# Side-chain changes in a nanobody designed against toxin RelG

The target is the bacterial toxin RelG: MAQTPYHVKIAPAAQRHIRALPAKNQKTIIKLIEALAINPRPPGVTKIEGMTGLYSEDVNHHRLIYKVEEQEVLLLMVK

The starting nanobody, numbered sequentially along its chain: QVKLQESGGGLVQPGESLTLSCAVSVRLDNFHRMGWYRQAPGKQREMVASIIIGILEEYLDSVKGRFTVSRDNTKNTVKLQMNSLKPEDTAIYYCNAGRPRKGGREDYWGQGTQVTVSS

This is the structural model for those sequences.
């Protein structure tokens, strides 16, 4: 049975980048964001040293930088 | 417990406008997808308009330019502005909110509100 582990918030810079992407890439980003809501620490994710809860993930030619706290994921950058 | 309640349906003439509203019992940022579906008698339920991850919008092709979906995070409401209504828009309109879950997607539905467009 599914449940909601994390609230995903999208910082203004990430919002602007997502809005500027072609529709195909937007669909890809949406799926990645949905996956983070379920598991924000997937196998192979890079934890950024020196900062608690900060991660970088490269998937499908996109780099996501985000912060994880308790029940929230803050998507800081999408490149 | 998540509850969705639609309002604003009614009987109108072709060319008129209606605004549907959906009151949501929890904060809207709980959901990655929010929007409106409709079902006419004898037809399958179809997506009409959706807000995705709070920043992207999708519309059924036949309503583009006539319908606008929006949300108000402070009032926990989602709205559908329906302009230039046609008899083909006659249906029960349902508010929907969805979020990802392990093993699938979790969807919540309102009870629906009737929109009837007749000459």
């Amino acid at each position: 049975m599914a449940q909601t582990p994390y609230h995903v918030k999208i910082a203004p810079a990430a919002q602007r980048h997502i809005r500027a992407l072609p529709a195909k890439n937007q669909k890809t980003i949406i799926k990645l964001i949905e996956a983070l809501a379920i598991n924000p620490r997937p196998p192979g994710v890079t934890k950024i040293e020196g900062m608690t809860g900060l991660y970088s993930e490269d998937v499908n030619h996109h780099r996501l930088i985000y912060k994880v706290e308790e029940q929230e994921v803050l998507l800081l950058m999408v490149k | 417990q998540v509850k969705l309640q639609e309002s604003g349906g009614g009987l109108v003439q072709p060319g008129e406008s209606l605004t549907l509203s959906c009151a949501v019992s929890v904060r809207l940022d709980n959901f990655h997808r929010m929007g409106w579906y409709r079902q006419a008698p004898g037809k399958q339920r179809e997506m009409v308009a959706s807000i995705i991850i709070g920043i992207l919008e999708e519309y059924l092709d036949s309503v583009k330019g006539r319908f606008t979906v929006s949300r108000d995070n402070t009032k926990n409401t989602v709205k559908l502005q329906m302009n230039s209504l046609k008899p083909e828009d006659t249906a029960i309109y349902y508010c929907n909110a969805g979020r990802p879950r392990k093993g699938g997607r979790e969807d919540y539905w309102g009870q629906g509100t009737q929109v009837t467009v007749s000459s």

Nothing here has been tested at the bench: all structures and effects on binding are a model's predictions.

## 1. G54F and K102N

With G54F in CDR2 and K102N in CDR3, predicted affinity falls relative to the starting design, our first reference. The binder's Gly54 has no stable contact with RelG, and its Lys102 only grazes target Ile38. The variant cannot be placed reliably on the target, and such sparse original contacts do not explain why.

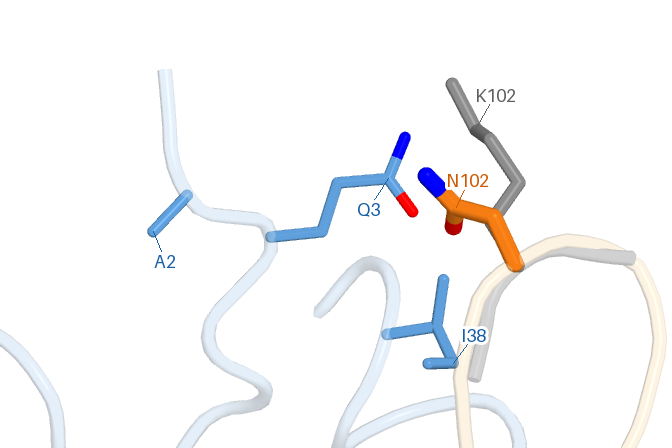
K102N near target Ala2, Gln3 and Ile38, with the old side chain in gray, the new one in orange and target residues in blue. The close-ups each come from a single predicted structure, whose polar contacts are dashed; the text follows the consensus of the predictions, so the two can differ.

## 2. L56G and R101L

Combining L56G and R101L is predicted to be severely damaging. In the reference, CDR2's Leu56 rests against target Gln26 and Ile30, and CDR3's Arg101 against target Ala2. No dependable binding pose emerges for the variant. Glycine removes a hydrophobic side chain and loosens the backbone, a plausible cost, but the arginine change may contribute too.

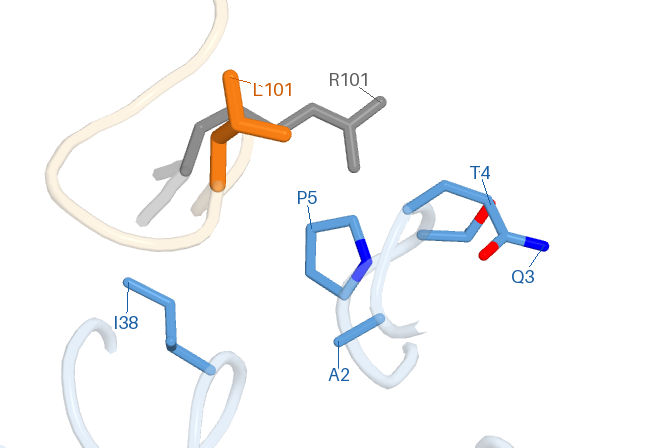
R101L beside target Ala2, Gln3, Thr4, Pro5 and Ile38.

## 3. I55T and R101I

I55T with R101I is predicted to diminish binding. CDR2's Ile55 lies on a RelG helix, against Gln15, Ile18 and Arg19. Threonine is smaller and more polar, so it may cover that surface poorly. However, the arginine touching target Ala2 is also replaced, and the variant's pose is too uncertain to separate the effects.

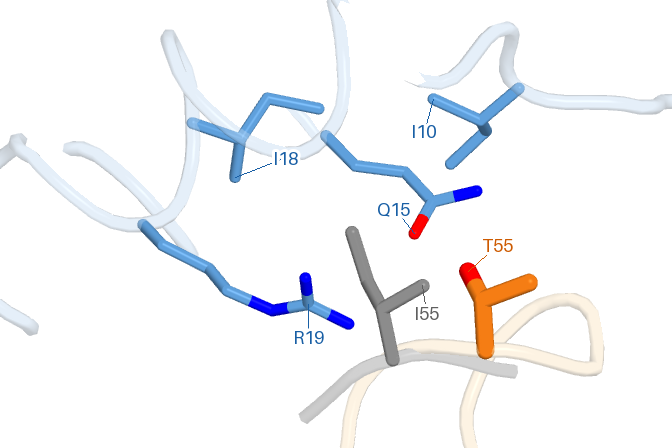
I55T with target Ile10, Gln15, Ile18 and Arg19.

## 4. I53V and L56E

Predicted affinity falls sharply with I53V and L56E, both in CDR2. The binder's Ile53 sits in a hydrophobic patch formed by target Ile10, Ile18, Ile30 and Ile33, while Leu56 covers target Gln26 and Ile30. The variant has no trustworthy pose. Shortening one side chain and putting a charge on the other probably suits this greasy surface badly.

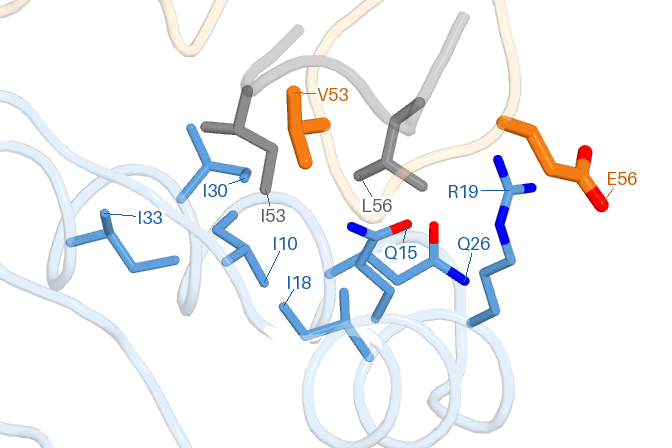
I53V and L56E among target Ile10, Ile18, Gln26, Ile30 and Ile33.

## 5. R27K and D29M

The CDR1 changes R27K and D29M are predicted to be tolerated, with no clear gain, so the reference stays. Arg27 sits near the like charge of target Lys9, whereas Lys27 makes no lasting contact. Met29 packs against target His7 and Lys9, which Asp29 only brushes. Both look helpful on paper, yet together they make little difference.

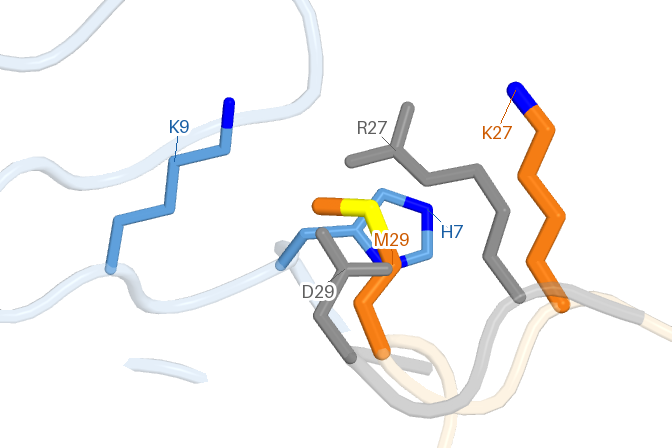
D29M and R27K next to target His7 and Lys9.

## 6. I53L and I55F

Together, I53L and I55F are predicted to boost binding, and this variant becomes the reference. Leu53 keeps target Ile10, Ile30 and Ile33 but gives up Ile18. Phe55 retains target Gln15, Ile18 and Arg19, reaches Ile10, and adds a backbone hydrogen bond to Arg19. In CDR1, Asp29 now leans on target His7, while Asn30 loses its hydrogen bond to that residue.

The ring and the leucine may share the hydrophobic patch more effectively than the isoleucines do, though this variant cannot divide the credit.

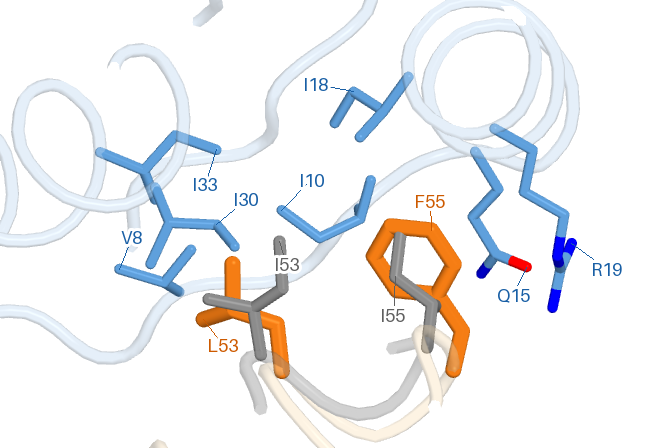
I55F and I53L against target Ile10, Gln15, Ile18, Arg19, Ile30 and Ile33.

## 7. I52Y

Predicted affinity rises with I52Y alone, which is carried forward. Both the old and new CDR2 side chains pack against target Ile30. Tyrosine's broad ring may cover this helical residue better, but with the partner unchanged, the contacts offer no firm explanation.

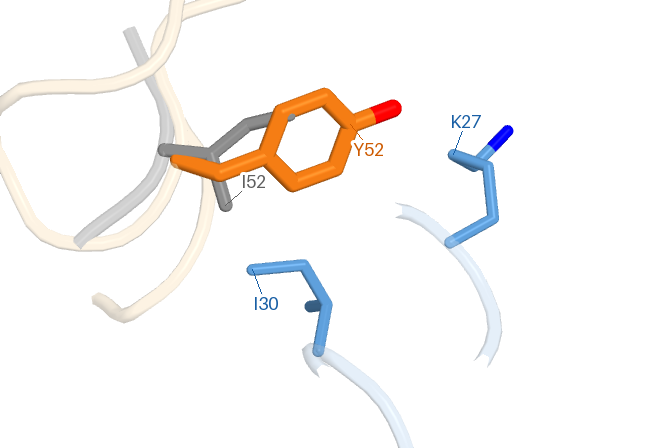
I52Y beside target Lys27 and Ile30.

## 8. H32L and K102N

H32L with K102N is predicted to be advantageous, and both enter the reference. Like the histidine before it, CDR1's Leu32 contacts target Val8 and Glu34. Asn102 only skims target Gln3 and Ile38, where Lys102 packs against Ile38. Elsewhere, binder Arg33 regains a salt bridge to Glu34 that the starting design has, Pro100 trades target Glu34 for Ala37, and Leu53 loses target Ile10.

Leucine may be a better nonpolar neighbor for Val8, although neither change is isolated. K102N also appears in variant 1, so its effect has to be read in context.

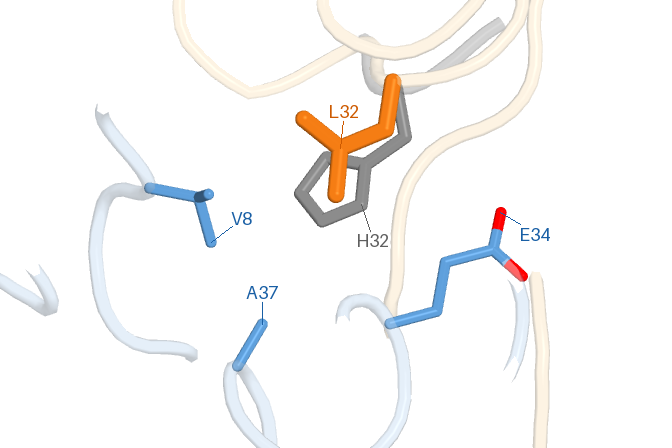
H32L with target Val8, Glu34 and Ala37.

## 9. D29N and F55K

D29N plus F55K is predicted to diminish binding greatly. The nanobody shifts on RelG: Asn29 leaves target His7 and barely reaches Gln15, while Lys55 only grazes Arg19 and Gln26, losing the ring's packing and the backbone hydrogen bond. Binder Asn30 and Leu32 find new contacts around target Lys9 and Ile10, but the Leu32–Val8, Arg33–Glu34 and Leu53–Ile30 pairings (binder first) disappear.

A positive charge on a hydrophobic patch beside Arg19 is the likelier culprit, though D29N cannot be excluded.

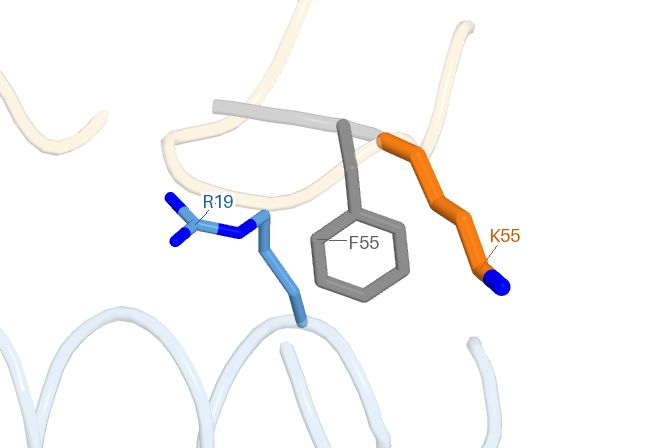
F55K near target Arg19, with the old binder laid onto the new pose.

## 10. Y52I and F55V

Y52I and F55V bring a steep fall in predicted affinity. In the current reference, Tyr52 lies against target Lys27 as well as Ile30, and Phe55 spans Ile10, Gln15, Ile18 and Arg19. Without these rings, no convincing pose is found. Both replacements are hydrophobic, which suggests that size and shape matter as well as greasiness.

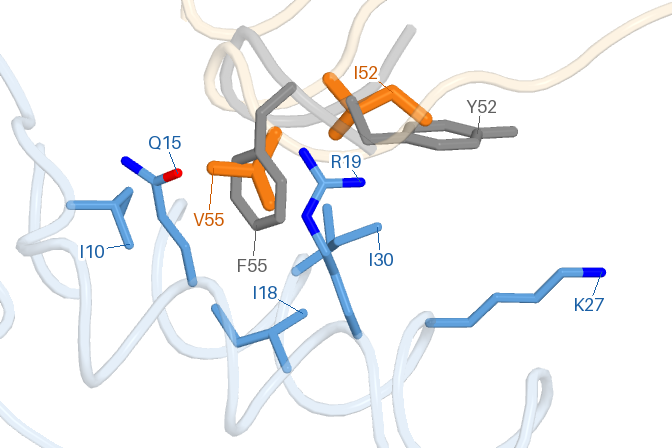
F55V and Y52I with target Ile10, Gln15, Ile18, Arg19, Lys27 and Ile30.

## 11. G54F

On its own, G54F leaves predicted affinity about level and is not adopted. Phe54 reaches Val8 and Ile10 on the target's strand, where glycine makes no consistent contact. There appears to be room for a ring, but extra packing does not automatically improve a design.

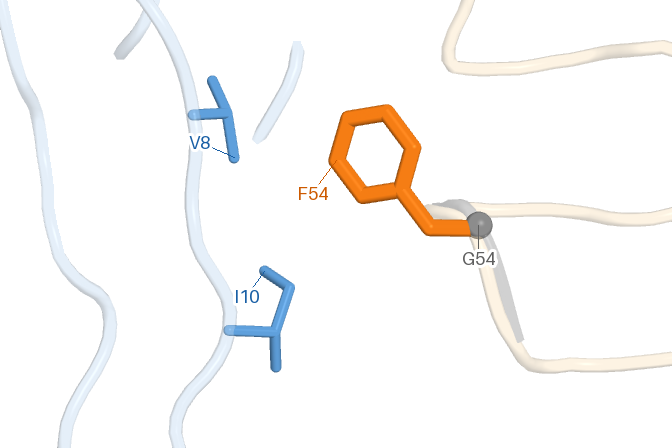
G54F next to target Val8 and Ile10.

## 12. G98A

G98A is predicted to be neutral, and the reference keeps its glycine. Neither residue at this CDR3 position makes sustained contact with RelG, so the added methyl group probably has little to act on.

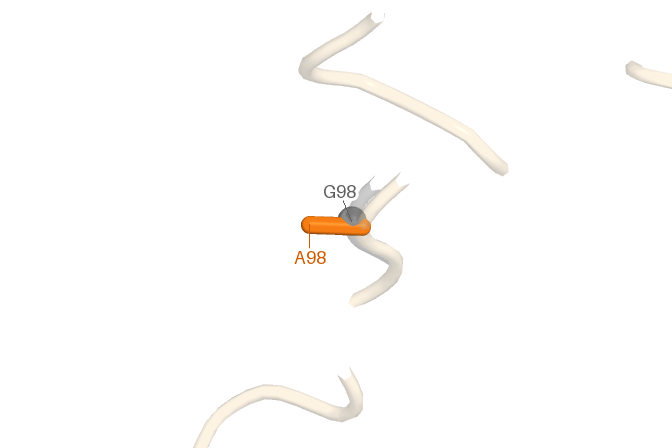
G98A, with no target residue close enough to be drawn.

## 13. N30S

The single change N30S is predicted to be damaging. In this reference, CDR1's Asn30 hydrogen-bonds to the backbone of target Tyr6 and Val8, while Ser30 holds no steady contact. Binder Arg33 also loses its salt bridge to target Glu34, which Pro100 now touches. Serine is probably too short to replace an amide that can both donate and accept hydrogen bonds along the strand's edge.

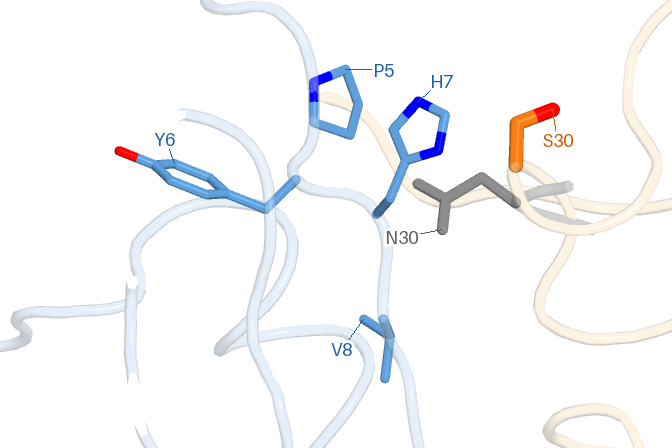
N30S alongside target Pro5, Tyr6, His7 and Val8.

## 14. R33E and L53V

Predicted affinity falls a long way when R33E is combined with L53V. CDR1's Arg33 packs against target Glu34 and forms a salt bridge with it; Glu33 instead brings negative charges together. Val53 still touches target Ile30 and Ile33, and binder Pro100 moves from Ala37 to Glu34. Repulsion is the most obvious explanation, but the shorter valine may also fill its site less well.

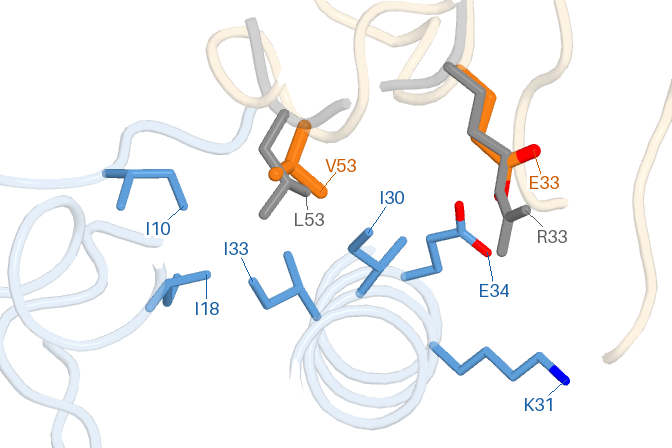
L53V and R33E with target Ile30, Lys31, Ile33 and Glu34.

## 15. G54F and G98A

Paired, G54F and G98A are predicted to be tolerated without benefit, as each is alone, and neither is kept. Phe54 contacts target Val8, and Ala98 stays clear of RelG. Meanwhile, binder Phe55 loses target Ile10 and Pro100 loses Ile38, so the new packing may merely offset what is lost.

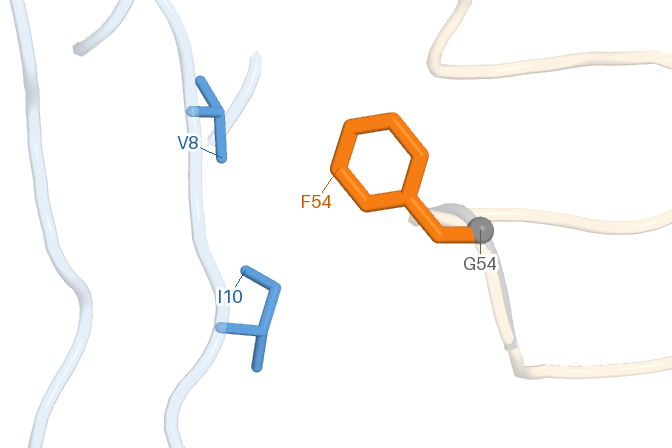
G54F beside target Val8 and Ile10.

## 16. D29Y and E58P

D29Y with E58P is predicted to be heavily damaging. The reference's Asp29 rests on target His7, and Glu58 in CDR2 forms a salt bridge with target Lys27. The variant's placement is unreliable. Proline removes that charge pairing and restricts the backbone, while tyrosine may crowd His7; either could be responsible.

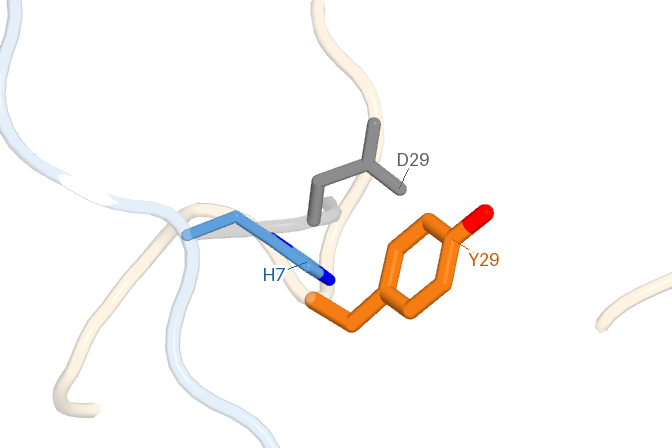
D29Y near target His7, with the variant laid onto the earlier design's pose.

## 17. L53F and F55Y

L53F and F55Y are predicted to diminish binding substantially. Phe53 adds target Ile10 to Ile30 and Ile33, but Tyr55 keeps only Ile10 and Gln15, losing Ile18, Arg19 and the backbone hydrogen bond. Binder Arg33 loses its salt bridge, Tyr52 leaves target Lys27, Leu56 slides from Gln26 to Ile30, and Arg101 picks up Gln3. Enlarging both neighbors may overfill the patch and unsettle the surrounding contacts.

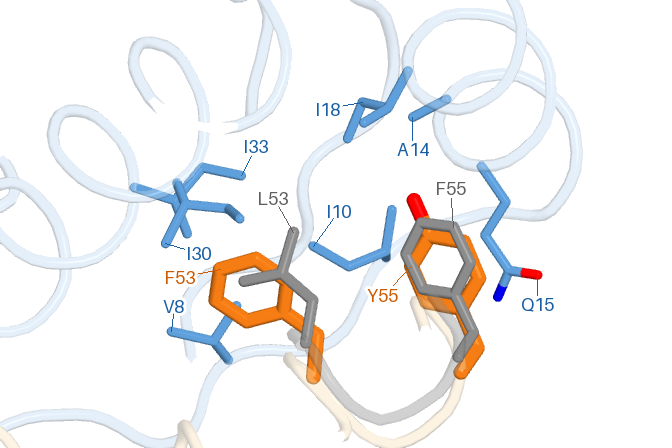
F55Y and L53F among target Ile10, Gln15, Ile18, Ile30 and Ile33.

## 18. L53I

Predicted affinity falls with the reversion L53I. Isoleucine touches the same target residues as leucine, Ile30 and Ile33. Binder Tyr52 gains a hydrogen bond to target Lys27, while Pro100 loses Ala37. These contacts do not clearly explain the drop, but as the side chains are isomers, leucine's branching farther from the backbone probably fits better here.

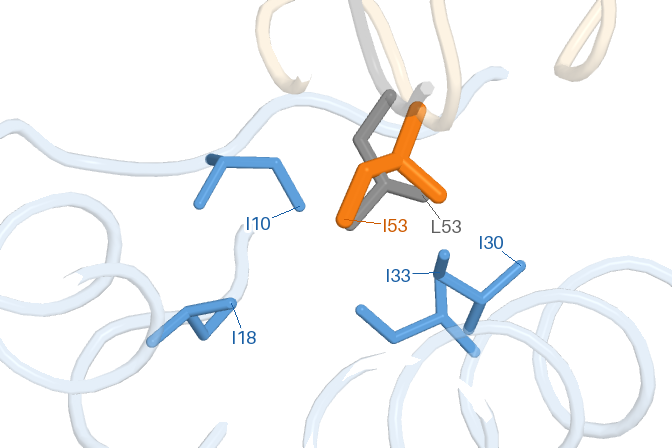
L53I with target Ile10, Ile18, Ile30 and Ile33.

## What the predictions favor against RelG

The best design is variant 8, carrying H32L, I52Y, I53L, I55F and K102N. Its modelled interface is confident, and its predicted affinity is far above that of the start.

Its sequence is: QVKLQESGGGLVQPGESLTLSCAVSVRLDNFLRMGWYRQAPGKQREMVASIYLGFLEEYLDSVKGRFTVSRDNTKNTVKLQMNSLKPEDTAIYYCNAGRPRNGGREDYWGQGTQVTVSS

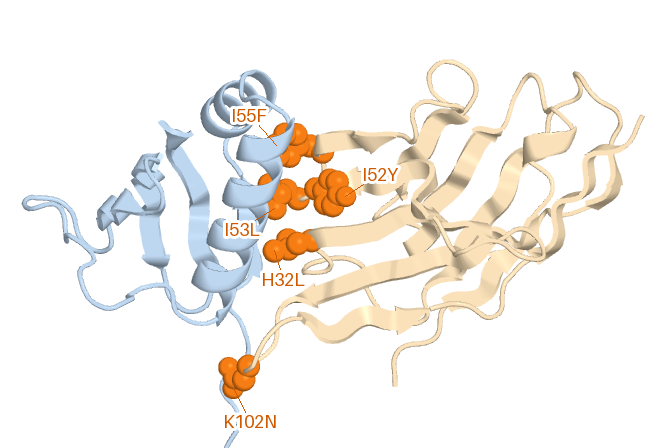
The final complex, with RelG in pale blue, the nanobody in pale orange and side chains that differ from the start as orange spheres.

The predictions favor a closely fitted hydrophobic CDR2. Tyr52 covers target Lys27 and Ile30, Leu53 meets Ile30 and Ile33, and Phe55 spreads over Ile10, Gln15, Ile18 and Arg19. Single changes support tyrosine at 52 and leucine at 53, each over isoleucine. The case for Phe55, and for Leu32 against target Val8 and Glu34, rests on paired changes.

Around this core, the predictions favor matched polar groups: Asn30 bonding to the target backbone at Tyr6 and Val8 and, less directly tested, Arg33 opposite Glu34 and Glu58 opposite Lys27. Binder Leu56 on target Gln26, Pro100 on Ala37 and Ile38, and Arg101 on Pro5 complete the rim.

Avoid serine at binder position 30. Judging from paired changes, also be wary of small or charged residues at 55 and 56, valine at 53, an acid at 33, proline at 58, and enlarging 53 and 55 together. Added bulk at 54 or 98 brings no predicted gain.